The binder covers a largely helical surface of an AMED_5909 family protein from Allokutzneria, where acidic side chains and arginines lie among aromatic and aliphatic patches. It is an antibody Fv, and loops from both its chains reach this surface. All structures and binding outcomes described here are computational predictions, not measurements.

Target sequence: MRVTTWSQAMGVRTLRDAHEAVRQLRPAPDAPLRDWRDFHERSAAVYTQVADVDRGHHHEALYWVNRDTERAHDFAQLIDRAIRGPR

Starting design: VH: QVQLLESGGKLVKPGGSLRLSCAASGFTISTSKMIWIRQAPGKGLEWISYIGYVNGQKIYADSLMGRFTISRDNAKNSLYLQMNSLRTEDTAVYYCARVGVKPPNPSDLDEDYLHWGQGTLVTVSS VL: DIVMTQSPLSLPVTPGEPASISCRSSQSLEDPHGLQFLEWYLQKPGQSPQLLIYLASIRDSGVPDRFSGSGSGTDFTLKISRVEAEDAGVYYCMQDIFFPWTFGGGTKVEIK

This is the structural model for those sequences.
């Protein structure tokens, strides 16, 4: 399965396909922090949708929702620090 | 800058209860992922509990058998571990730690991935 | 639970010589994004553990270049290119991909 857009990723219906789709949309290692924040936000949305439709993997999908949501918030804090400087 | 200070460790009899405290400075505990780790004398490290900040999730090692509760008081910028039904095998130094994040490409703004306190000794003995 | 197996358990090293520590996991430590959630810590005598390497291969700030991490999936290695006296202590690997987070049993590095 090839995925090049988040719209395509939001259409997956299994945890396995979510993992494959999100991996294909990962930013380059040197991408700006904003790209990493956005990646985790959108990845959390994919797993949120999969948690509803792949009911046999509901608990596992929610694990990745929580992990991605926390990482998105972590990156948002790093971005705020980079703009405002150390407090 | 970031500092964590555990307190409350003492000698307790088996079956007793004890609350450990972890005072945080240099960061806001309400927006941090926090953990407890313990180390029995002469032994290795054991993760025992986690508390997240986005939805407040709490996770515990199965070995604790539901006897411990992690919590925080945002007003006091402090993390707690309530330990009940203590057993001799719970004898250990207890560390609190802040779990940070490091991007795959490190930024100019660097923070510790895992910052540890100094530890507090809990001894469970008759 | 992911079992983390370190070898060797004890590693006497002559100052200036290389050292290598192995960590193997019972399950892959690769997350769905392709990152390896394996960390290396050093606990010096009488101290709290300190981070050396995160994401399997990235040195933490202030860690000397003589420390390097490598590996992926289930097999990971920490190398010290030239051991110094201050490197003595117990080295632990840890995984933080799945709860419960688990540590290896430790490798005690002694300077001979």
């Amino acid at each position: 399965m090839r995925v090049t857009t988040w719209s395509q990723a939001m259409g997956v219906r299994t945890l396995r396909d979510a993992h494959e789709a999100v991996r294909q949309l990962r930013p380059a290692p040197d991408a700006p922090l904003r790209d990493w924040r956005d990646f985790h936000e959108r990845s959390a949305a994919v797993y949120t949708q999969v948690a509803d439709v792949d009911r046999g993997h509901h608990h596992e999908a929610l694990y990745w929702v929580n992990r991605d949501t926390e990482r998105a918030h972590d990156f948002a804090q790093l971005i705020d620090r980079a703009i405002r400087g150390p407090r | 800058q970031v500092q964590l200070l555990e307190s409350g460790g003492k000698l307790v009899k088996p079956g007793g209860s004890l609350r450990l405290s972890c005072a945080a400075s240099g960061f806001t505990i309400s927006t941090s992922k926090m953990i407890w780790i313990r180390q029995a004398p002469g032994k290795g490290l054991e993760w025992i509990s986690y508390i997240g900040y986005v939805n407040g999730q709490k996770i515990y090692a199965d070995s604790l058998m539901g006897r411990f509760t992690i919590s925080r008081d945002n007003a006091k910028n402090s993390l707690y571990l309530q330990m009940n039904s203590l057993r001799t095998e719970d004898t250990a130094v207890y560390y609190c730690a802040r779990v940070g994040v490091k991007p795959p490409n490190p930024s100019d703004l660097d923070e510790d991935y895992l910052h540890w306190g100094q530890g507090t000794l809990v001894t469970v003995s008759s | 639970d992911i079992v983390m197996t370190q070898s060797p358990l004890s590693l006497p090293v002559t100052p200036g010589e290389p050292a290598s520590i192995s960590c193997r996991s019972s399950q892959s430590l690769e997350d769905p994004h392709g990152l390896q959630f394996l960390e290396w810590y050093l606990q010096k005598p009488g101290q709290s553990p300190q981070l050396l390497i995160y994401l399997a291969s990235i040195r933490d700030s202030g860690v000397p270049d003589r420390f390097s991490g490598s590996g992926s999936g289930t097999d990971f290695t920490l190398k010290i290119s030239r051991v110094e006296a201050e490197d003595a202590g117990v080295y632990y690997c840890m995984q933080d991909i799945f709860f419960p987070w688990t540590f290896g049993g430790g490798t005690k590095v002694e300077i001979k």

Binder residues carry the prefix H: (heavy chain) or L: (light chain) and are numbered sequentially along each chain; target residues have no prefix. Each variant is built on and compared with the baseline, the best design so far.

The first variant combines H:Asn105→Glu in CDR-H3 with L:Phe37→Glu in CDR-L1, where the original residues rest against Asp30 and Arg67, respectively. It is predicted to bind more tightly and becomes the baseline. L:Glu37 forms salt bridges with Arg67 and Arg71, while H:Glu105 hydrogen-bonds to the backbone of Asp30 despite their like charges. Pairing an acid with the arginines plausibly helps, although the two substitutions are not separated.

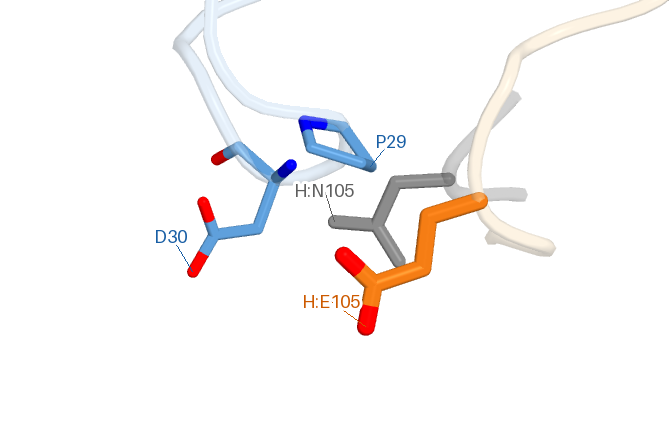
H:Asn105→Glu beside Pro29 and Asp30, with the old side chain in gray, the new one in orange and target residues in blue. The close-ups each come from a single predicted structure, whose polar contacts are dashed; only those that persist from model to model count as bonds in the text.

H:Lys33→Arg alters a CDR-H1 residue that touches Glu70 and pairs with Asp74, while L:Gly34→His replaces a glycine that grazes Arg23 and Arg26. Predicted binding is weaker. H:Arg33 keeps the lysine's contacts but brings its charge near Arg71, and L:His34 hydrogen-bonds to Arg23, which loses its salt bridge to L:Glu30. Either electrostatic disturbance could be responsible.

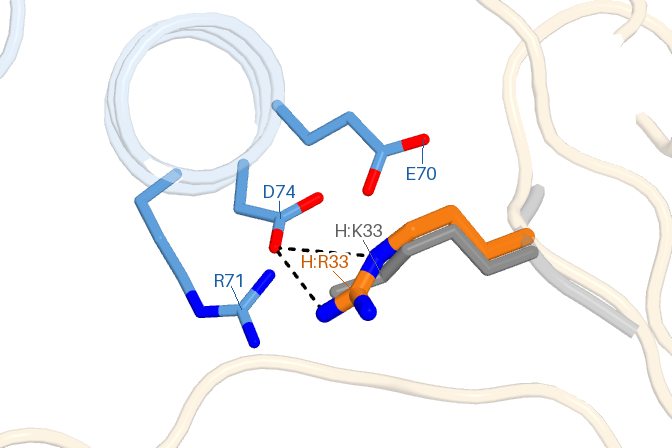
H:Lys33→Arg with Glu70, Arg71 and Asp74.

H:Lys33→Tyr changes the same partner of Asp74, and L:Glu37→Asp shortens the acid that bridges Arg67 and Arg71. The pair is predicted to impair binding. The tyrosine hydrogen-bonds to the Glu70 backbone but cannot offer Asp74 a positive charge, and H:Tyr53 also loses its bonds to Asp74. L:Asp37 reaches only Arg67. The losses around Asp74 are a likely cost.

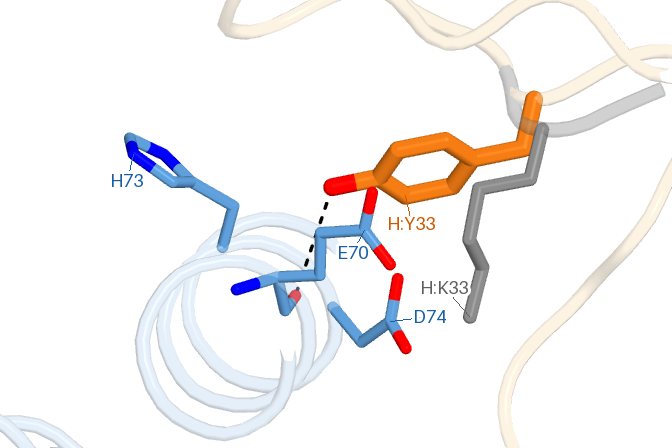
H:Lys33→Tyr with Glu70, His73 and Asp74.

In CDR-H2, H:Tyr50→His replaces a hydrogen-bonding partner of Glu70; alongside it, L:Gly34→Leu adds a side chain at the fringe of Arg23 and Arg26. This variant is predicted to bind more weakly. The shorter histidine scarcely reaches Glu70. The leucine lies against both arginines, but the bridge from L:Glu30 to Arg23 disappears again, suggesting that bulk here competes with that pairing.

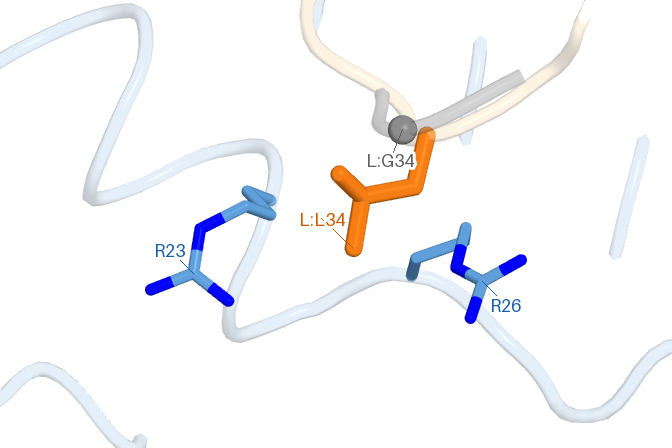
L:Gly34→Leu beside Arg23 and Arg26.

H:Glu111→Ala in CDR-H3 and L:Phe99→Tyr in CDR-L3 change residues that make only marginal contact in the baseline, with Arg81 and Tyr63. Together they are predicted to be strongly deleterious. L:Tyr99 settles against Tyr63, the alanine hardly meets the target, and H:Glu105 no longer rests on Asp30. These contacts do not explain so large an effect, although the acid at H:111 may support the loop or offset nearby positive charge.

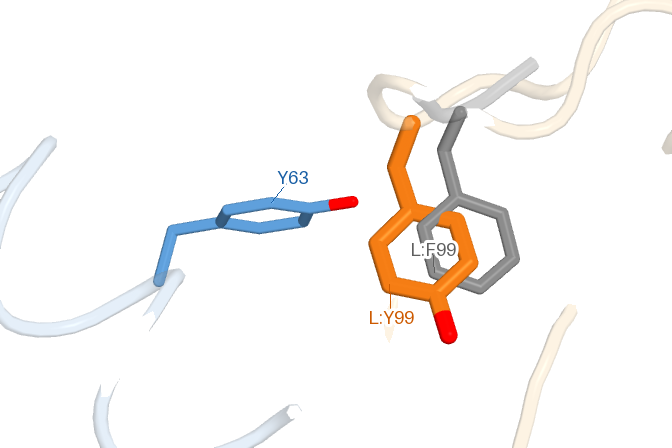
L:Phe99→Tyr next to Tyr63.

H:Gly52→Lys, at the edge of Glu70, is paired with L:His33→Asp. The histidine sits against Val22 and Phe39 and hydrogen-bonds to Asp68 and, through its backbone, to Arg26. Predicted binding is much weaker. H:Lys52 contacts Glu70, while L:Asp33 keeps Arg26 and Phe39 but loses Val22 and Asp68. A carboxylate probably suits this partly nonpolar site beside another acid poorly, though the lysine may contribute too.

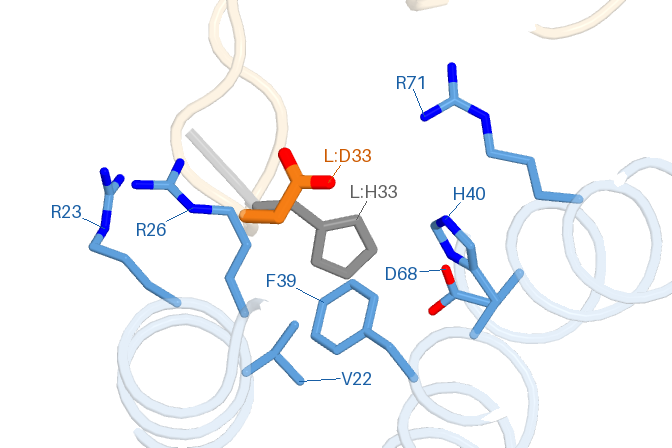
L:His33→Asp among Val22, Arg26, Phe39 and Asp68.

The next variant carries H:Tyr53→Gln and H:Pro104→Asp. The tyrosine lies against His73 and hydrogen-bonds to Asp74, and the proline nestles among Pro29, Trp36 and Phe75. The substitutions are predicted to weaken binding greatly. The complex cannot be modelled reliably, so the new contacts are unknown. Removing an aromatic ring and putting a charge into a hydrophobic patch are both plausible causes.

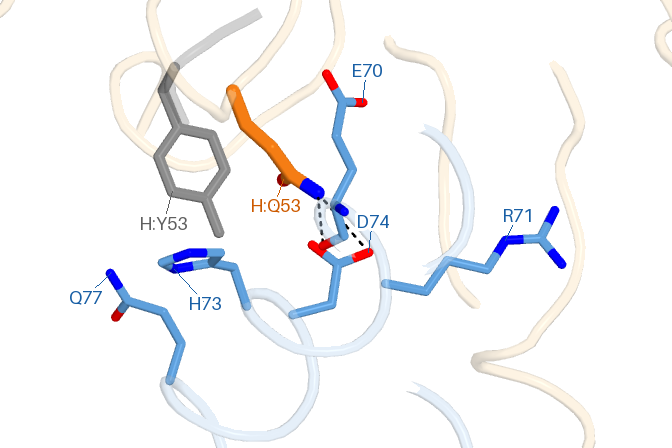
H:Tyr53→Gln with His73, Asp74 and Gln77.

H:Lys33→His and H:Lys102→Asp replace two lysines, the first paired with Asp74 and the second close to the like charges of Arg67 and Arg71. The variant is predicted to bind far more weakly, and its placement on the target is uncertain. Any relief of repulsion at H:102 may be outweighed by the loss of charge at H:33, since histidine is mostly neutral, or the aspartate may itself disturb CDR-H3.

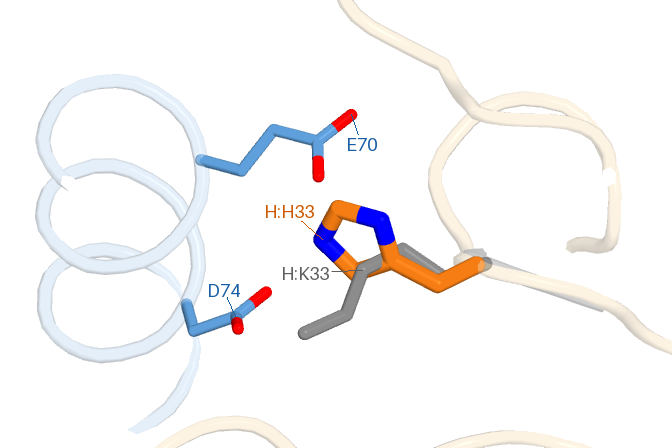
H:Lys33→His laid onto the baseline pose, with Glu70 and Asp74.

H:Glu105→Asn restores the starting residue in place of the acid that contacts Asp30, and L:Phe99→Tyr again modifies the ring that skims Tyr63. This combination is predicted to improve binding, and both substitutions are carried forward. The asparagine touches Asp30 without charge repulsion, the tyrosine lies against Tyr63, and CDR-H3 gains contacts with Leu33 and Leu78. Either change may help. The result also points to H:Glu111→Ala as the likelier liability in the earlier variant containing L:Tyr99.

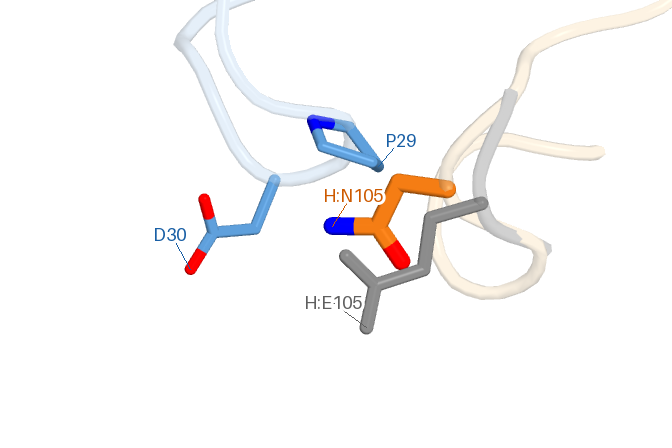
H:Glu105→Asn beside Pro29 and Asp30.

H:Val101→Asp changes a residue lying against Asp74, Phe75 and Leu78, and L:His33→Glu changes the histidine that meets Val22, Arg26, Phe39 and Asp68. They are predicted to impair binding severely. No dependable model of the complex emerges. Each substitution would put a carboxylate near both nonpolar side chains and a target acid, so desolvation and repulsion are reasonable suspects.

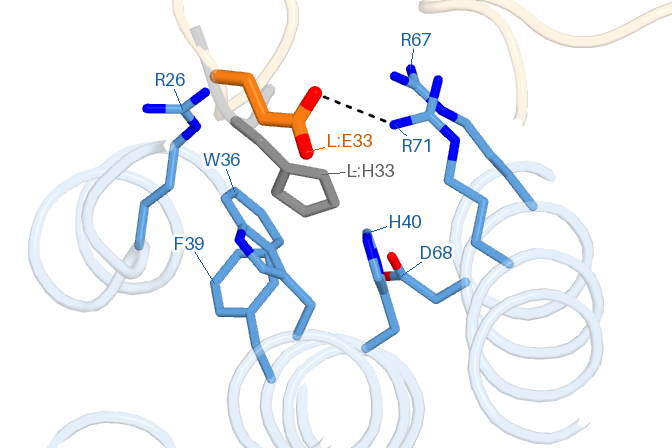
L:His33→Glu with Arg26, Phe39 and Asp68.

H:Tyr50→Lys replaces the hydrogen-bond donor to Glu70, while H:Val101→Phe enlarges the residue facing Asp74, Phe75 and Leu78. Predicted binding is far weaker. Yet the lysine forms a salt bridge with Glu70 and the phenylalanine keeps the valine's partners, while H:Pro103 loses Leu78. The contacts explain little of this; the larger ring may crowd the loop, or the flexible lysine may be a poor replacement for an aromatic residue.

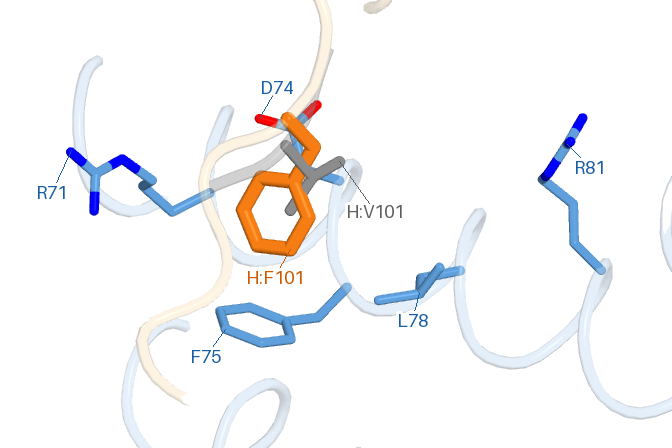
H:Val101→Phe against Asp74, Phe75 and Leu78.

H:Asp108→Glu lengthens an acid that touches Leu33, and L:Glu37→Asp shortens the one that lies along Arg67 and pairs with it. The exchange is predicted to be neutral, and the baseline stands. H:Glu108 finds no lasting partner, whereas L:Asp37 keeps the salt bridge. Unless opposing effects cancel, side-chain length matters little at either position.

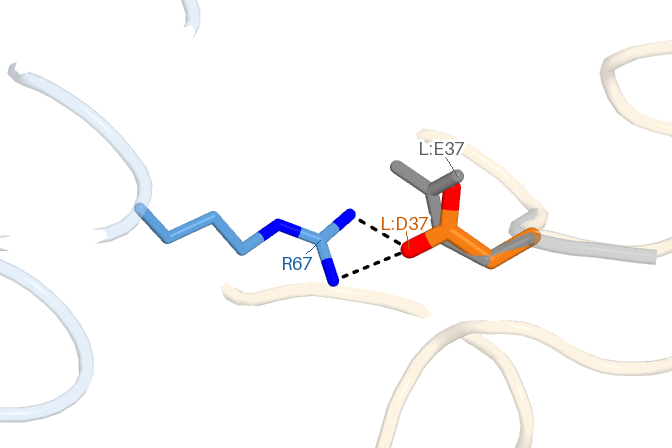
L:Glu37→Asp beside Arg67.

H:Thr31→Tyr alters a residue whose backbone hydrogen-bonds to Gln77, and L:Asp31→Ile alters one that leans on Trp64. The variant is predicted to bind much more weakly. Both local contacts survive, but in CDR-H3, H:Pro103 loses Leu78, H:Pro104 loses Phe75 and H:Asp110 loses its salt bridge to Arg81. The cost may therefore be indirect, and it cannot be assigned to either substitution.

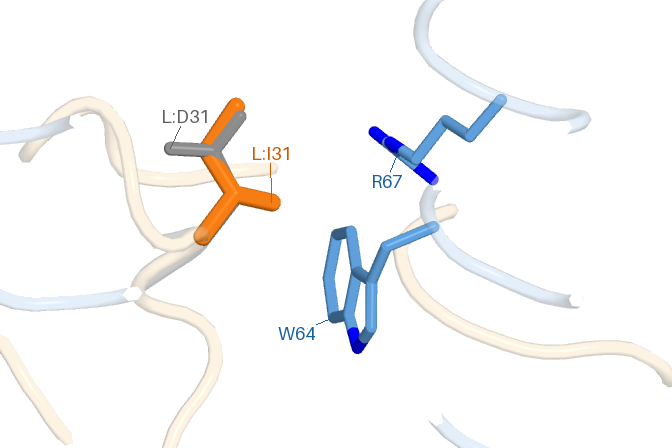
L:Asp31→Ile with Trp64 and Arg67.

L:Glu37→Asn removes the charge paired with Arg67, and L:Ile97→Leu reshapes a CDR-L3 residue whose backbone bonds to Tyr63. The pair is predicted to be deleterious. The leucine adds contacts with Trp64 and Arg67, but the asparagine offers Arg67 only a hydrogen bond, and the CDR-H3 prolines lose Phe75 and Leu78. This fits a preference for an acid at L:37, without excluding a cost from the leucine.

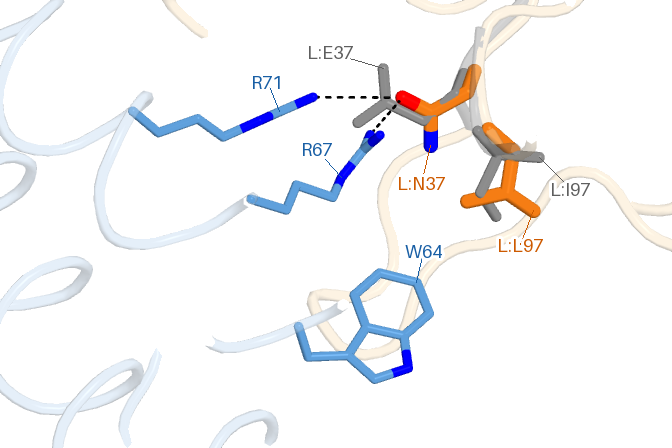
L:Ile97→Leu and L:Glu37→Asn with Trp64, Arg67 and Arg71.

L:Glu30→Arg reverses the charge that pairs with Arg23, while L:Phe98→His changes the ring set against Tyr63 and Trp64. These substitutions are predicted to weaken binding. The histidine retains both aromatic neighbours, but L:Arg30 now confronts Arg23 with a like charge. Repulsion is the most evident explanation, though a more polar ring may also suit the aromatic patch less well.

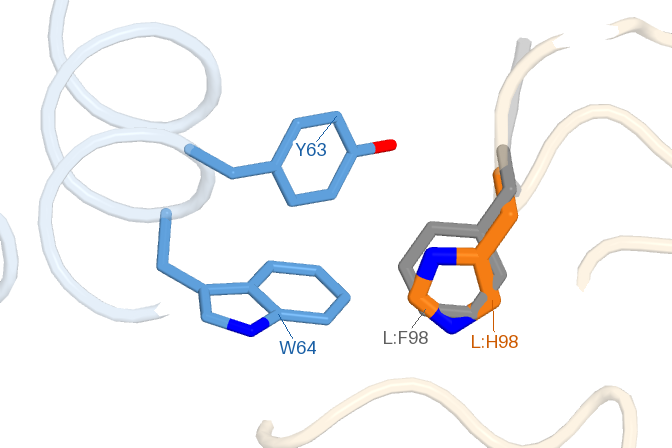
L:Phe98→His beside Tyr63 and Trp64.

H:Tyr53→His is combined with H:Asn105→Phe. In this baseline the tyrosine contacts His73 and Gln77 and hydrogen-bonds to His73 and Asp74, and the asparagine touches Asp30. Predicted binding is weaker. H:His53 merely brushes Glu70 and His73, while H:Phe105 shifts to Pro29, which H:Pro104 no longer touches. Histidine probably lacks the reach to reproduce the tyrosine's bonds, and the change in CDR-H3 may add to the loss.

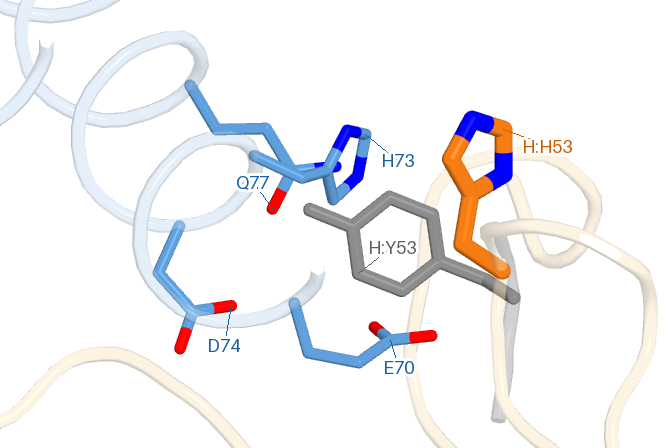
H:Tyr53→His with Glu70, His73, Asp74 and Gln77.

Within CDR-L1, L:Leu35→Phe enlarges a residue that only grazes Arg26, and L:Glu37→Asp shortens the partner of Arg67. The variant is predicted to strengthen binding and becomes the baseline. The phenylalanine rests against Arg26 and Trp36, and the aspartate preserves the salt bridge. An aromatic ring suits both a guanidinium group and an indole, and since L:Asp37 appeared earlier in a neutral variant, the ring is the likelier source of the gain.

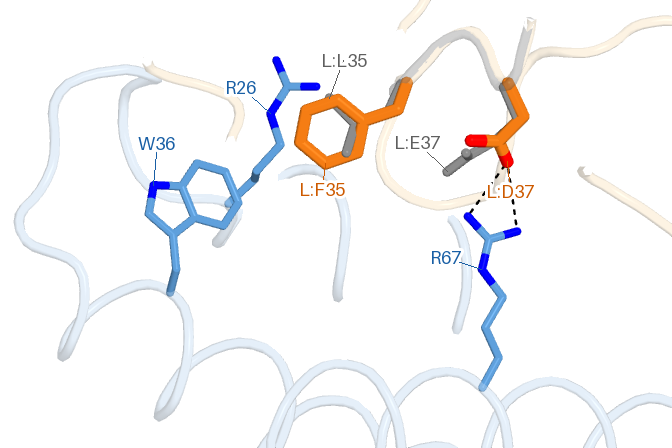
L:Glu37→Asp and L:Leu35→Phe with Arg26, Trp36 and Arg67.

H:Leu109→Val trims a residue with no persistent target contact, and L:Asp37→Glu lengthens the acid paired with Arg67. Predicted binding is essentially unchanged, so neither is kept. The valine likewise has no stable partner, while the glutamate reaches Arg71 as well as Arg67. The added bridge brings no evident benefit, again suggesting that charge matters more than length at L:37.

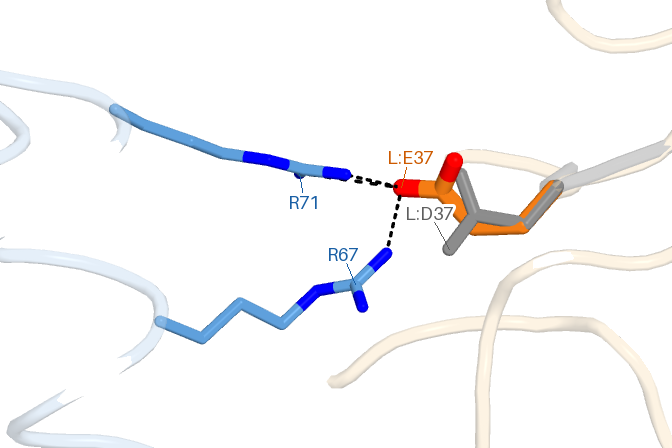
L:Asp37→Glu beside Arg67 and Arg71.

The best design overall carries L:Leu35→Phe, L:Phe37→Asp and L:Phe99→Tyr, with the heavy chain back at its starting sequence. It is predicted to bind far more tightly than the starting design, and its interface is modelled with confidence.

Final design: VH: QVQLLESGGKLVKPGGSLRLSCAASGFTISTSKMIWIRQAPGKGLEWISYIGYVNGQKIYADSLMGRFTISRDNAKNSLYLQMNSLRTEDTAVYYCARVGVKPPNPSDLDEDYLHWGQGTLVTVSS VL: DIVMTQSPLSLPVTPGEPASISCRSSQSLEDPHGFQDLEWYLQKPGQSPQLLIYLASIRDSGVPDRFSGSGSGTDFTLKISRVEAEDAGVYYCMQDIFYPWTFGGGTKVEIK

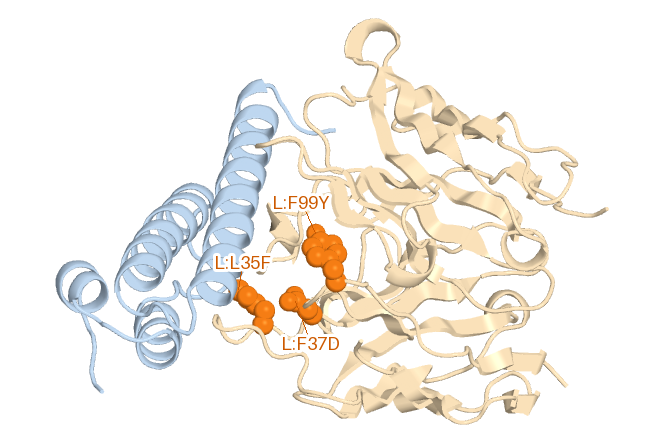
The final complex, with the target in pale blue, the binder in pale orange and the side chains that differ from the start as orange spheres.

On the light chain, the predictions favor acids facing the target's arginines: either Asp or Glu at L:37 for Arg67, and L:Glu30 for Arg23. They also favor aromatic rings, with L:Phe35 against Arg26 and Trp36, and L:Phe98 and L:Tyr99 at the patch formed by Tyr63 and Trp64. L:His33 appears to suit the mixed site bounded by Val22, Phe39 and Asp68. On the heavy chain, they favor H:Lys33, H:Tyr50 and H:Tyr53 as partners for Glu70 and Asp74, and the compact, nonpolar H:Val101 and H:Pro104 over Trp36, Phe75 and Leu78.

The predictions disfavor acids at L:33, H:101 and H:104, a positive charge at L:30, bulk at L:34, and replacement of H:Lys33 or the CDR-H2 tyrosines at H:50 and H:53. They also suggest caution in enlarging H:Val101 or removing the acids at H:111 and L:31. Because every variant changes two residues, these preferences remain inferences. Broadly, they favor adding contacts at lightly engaged positions while leaving the established salt bridges and hydrophobic contacts in place.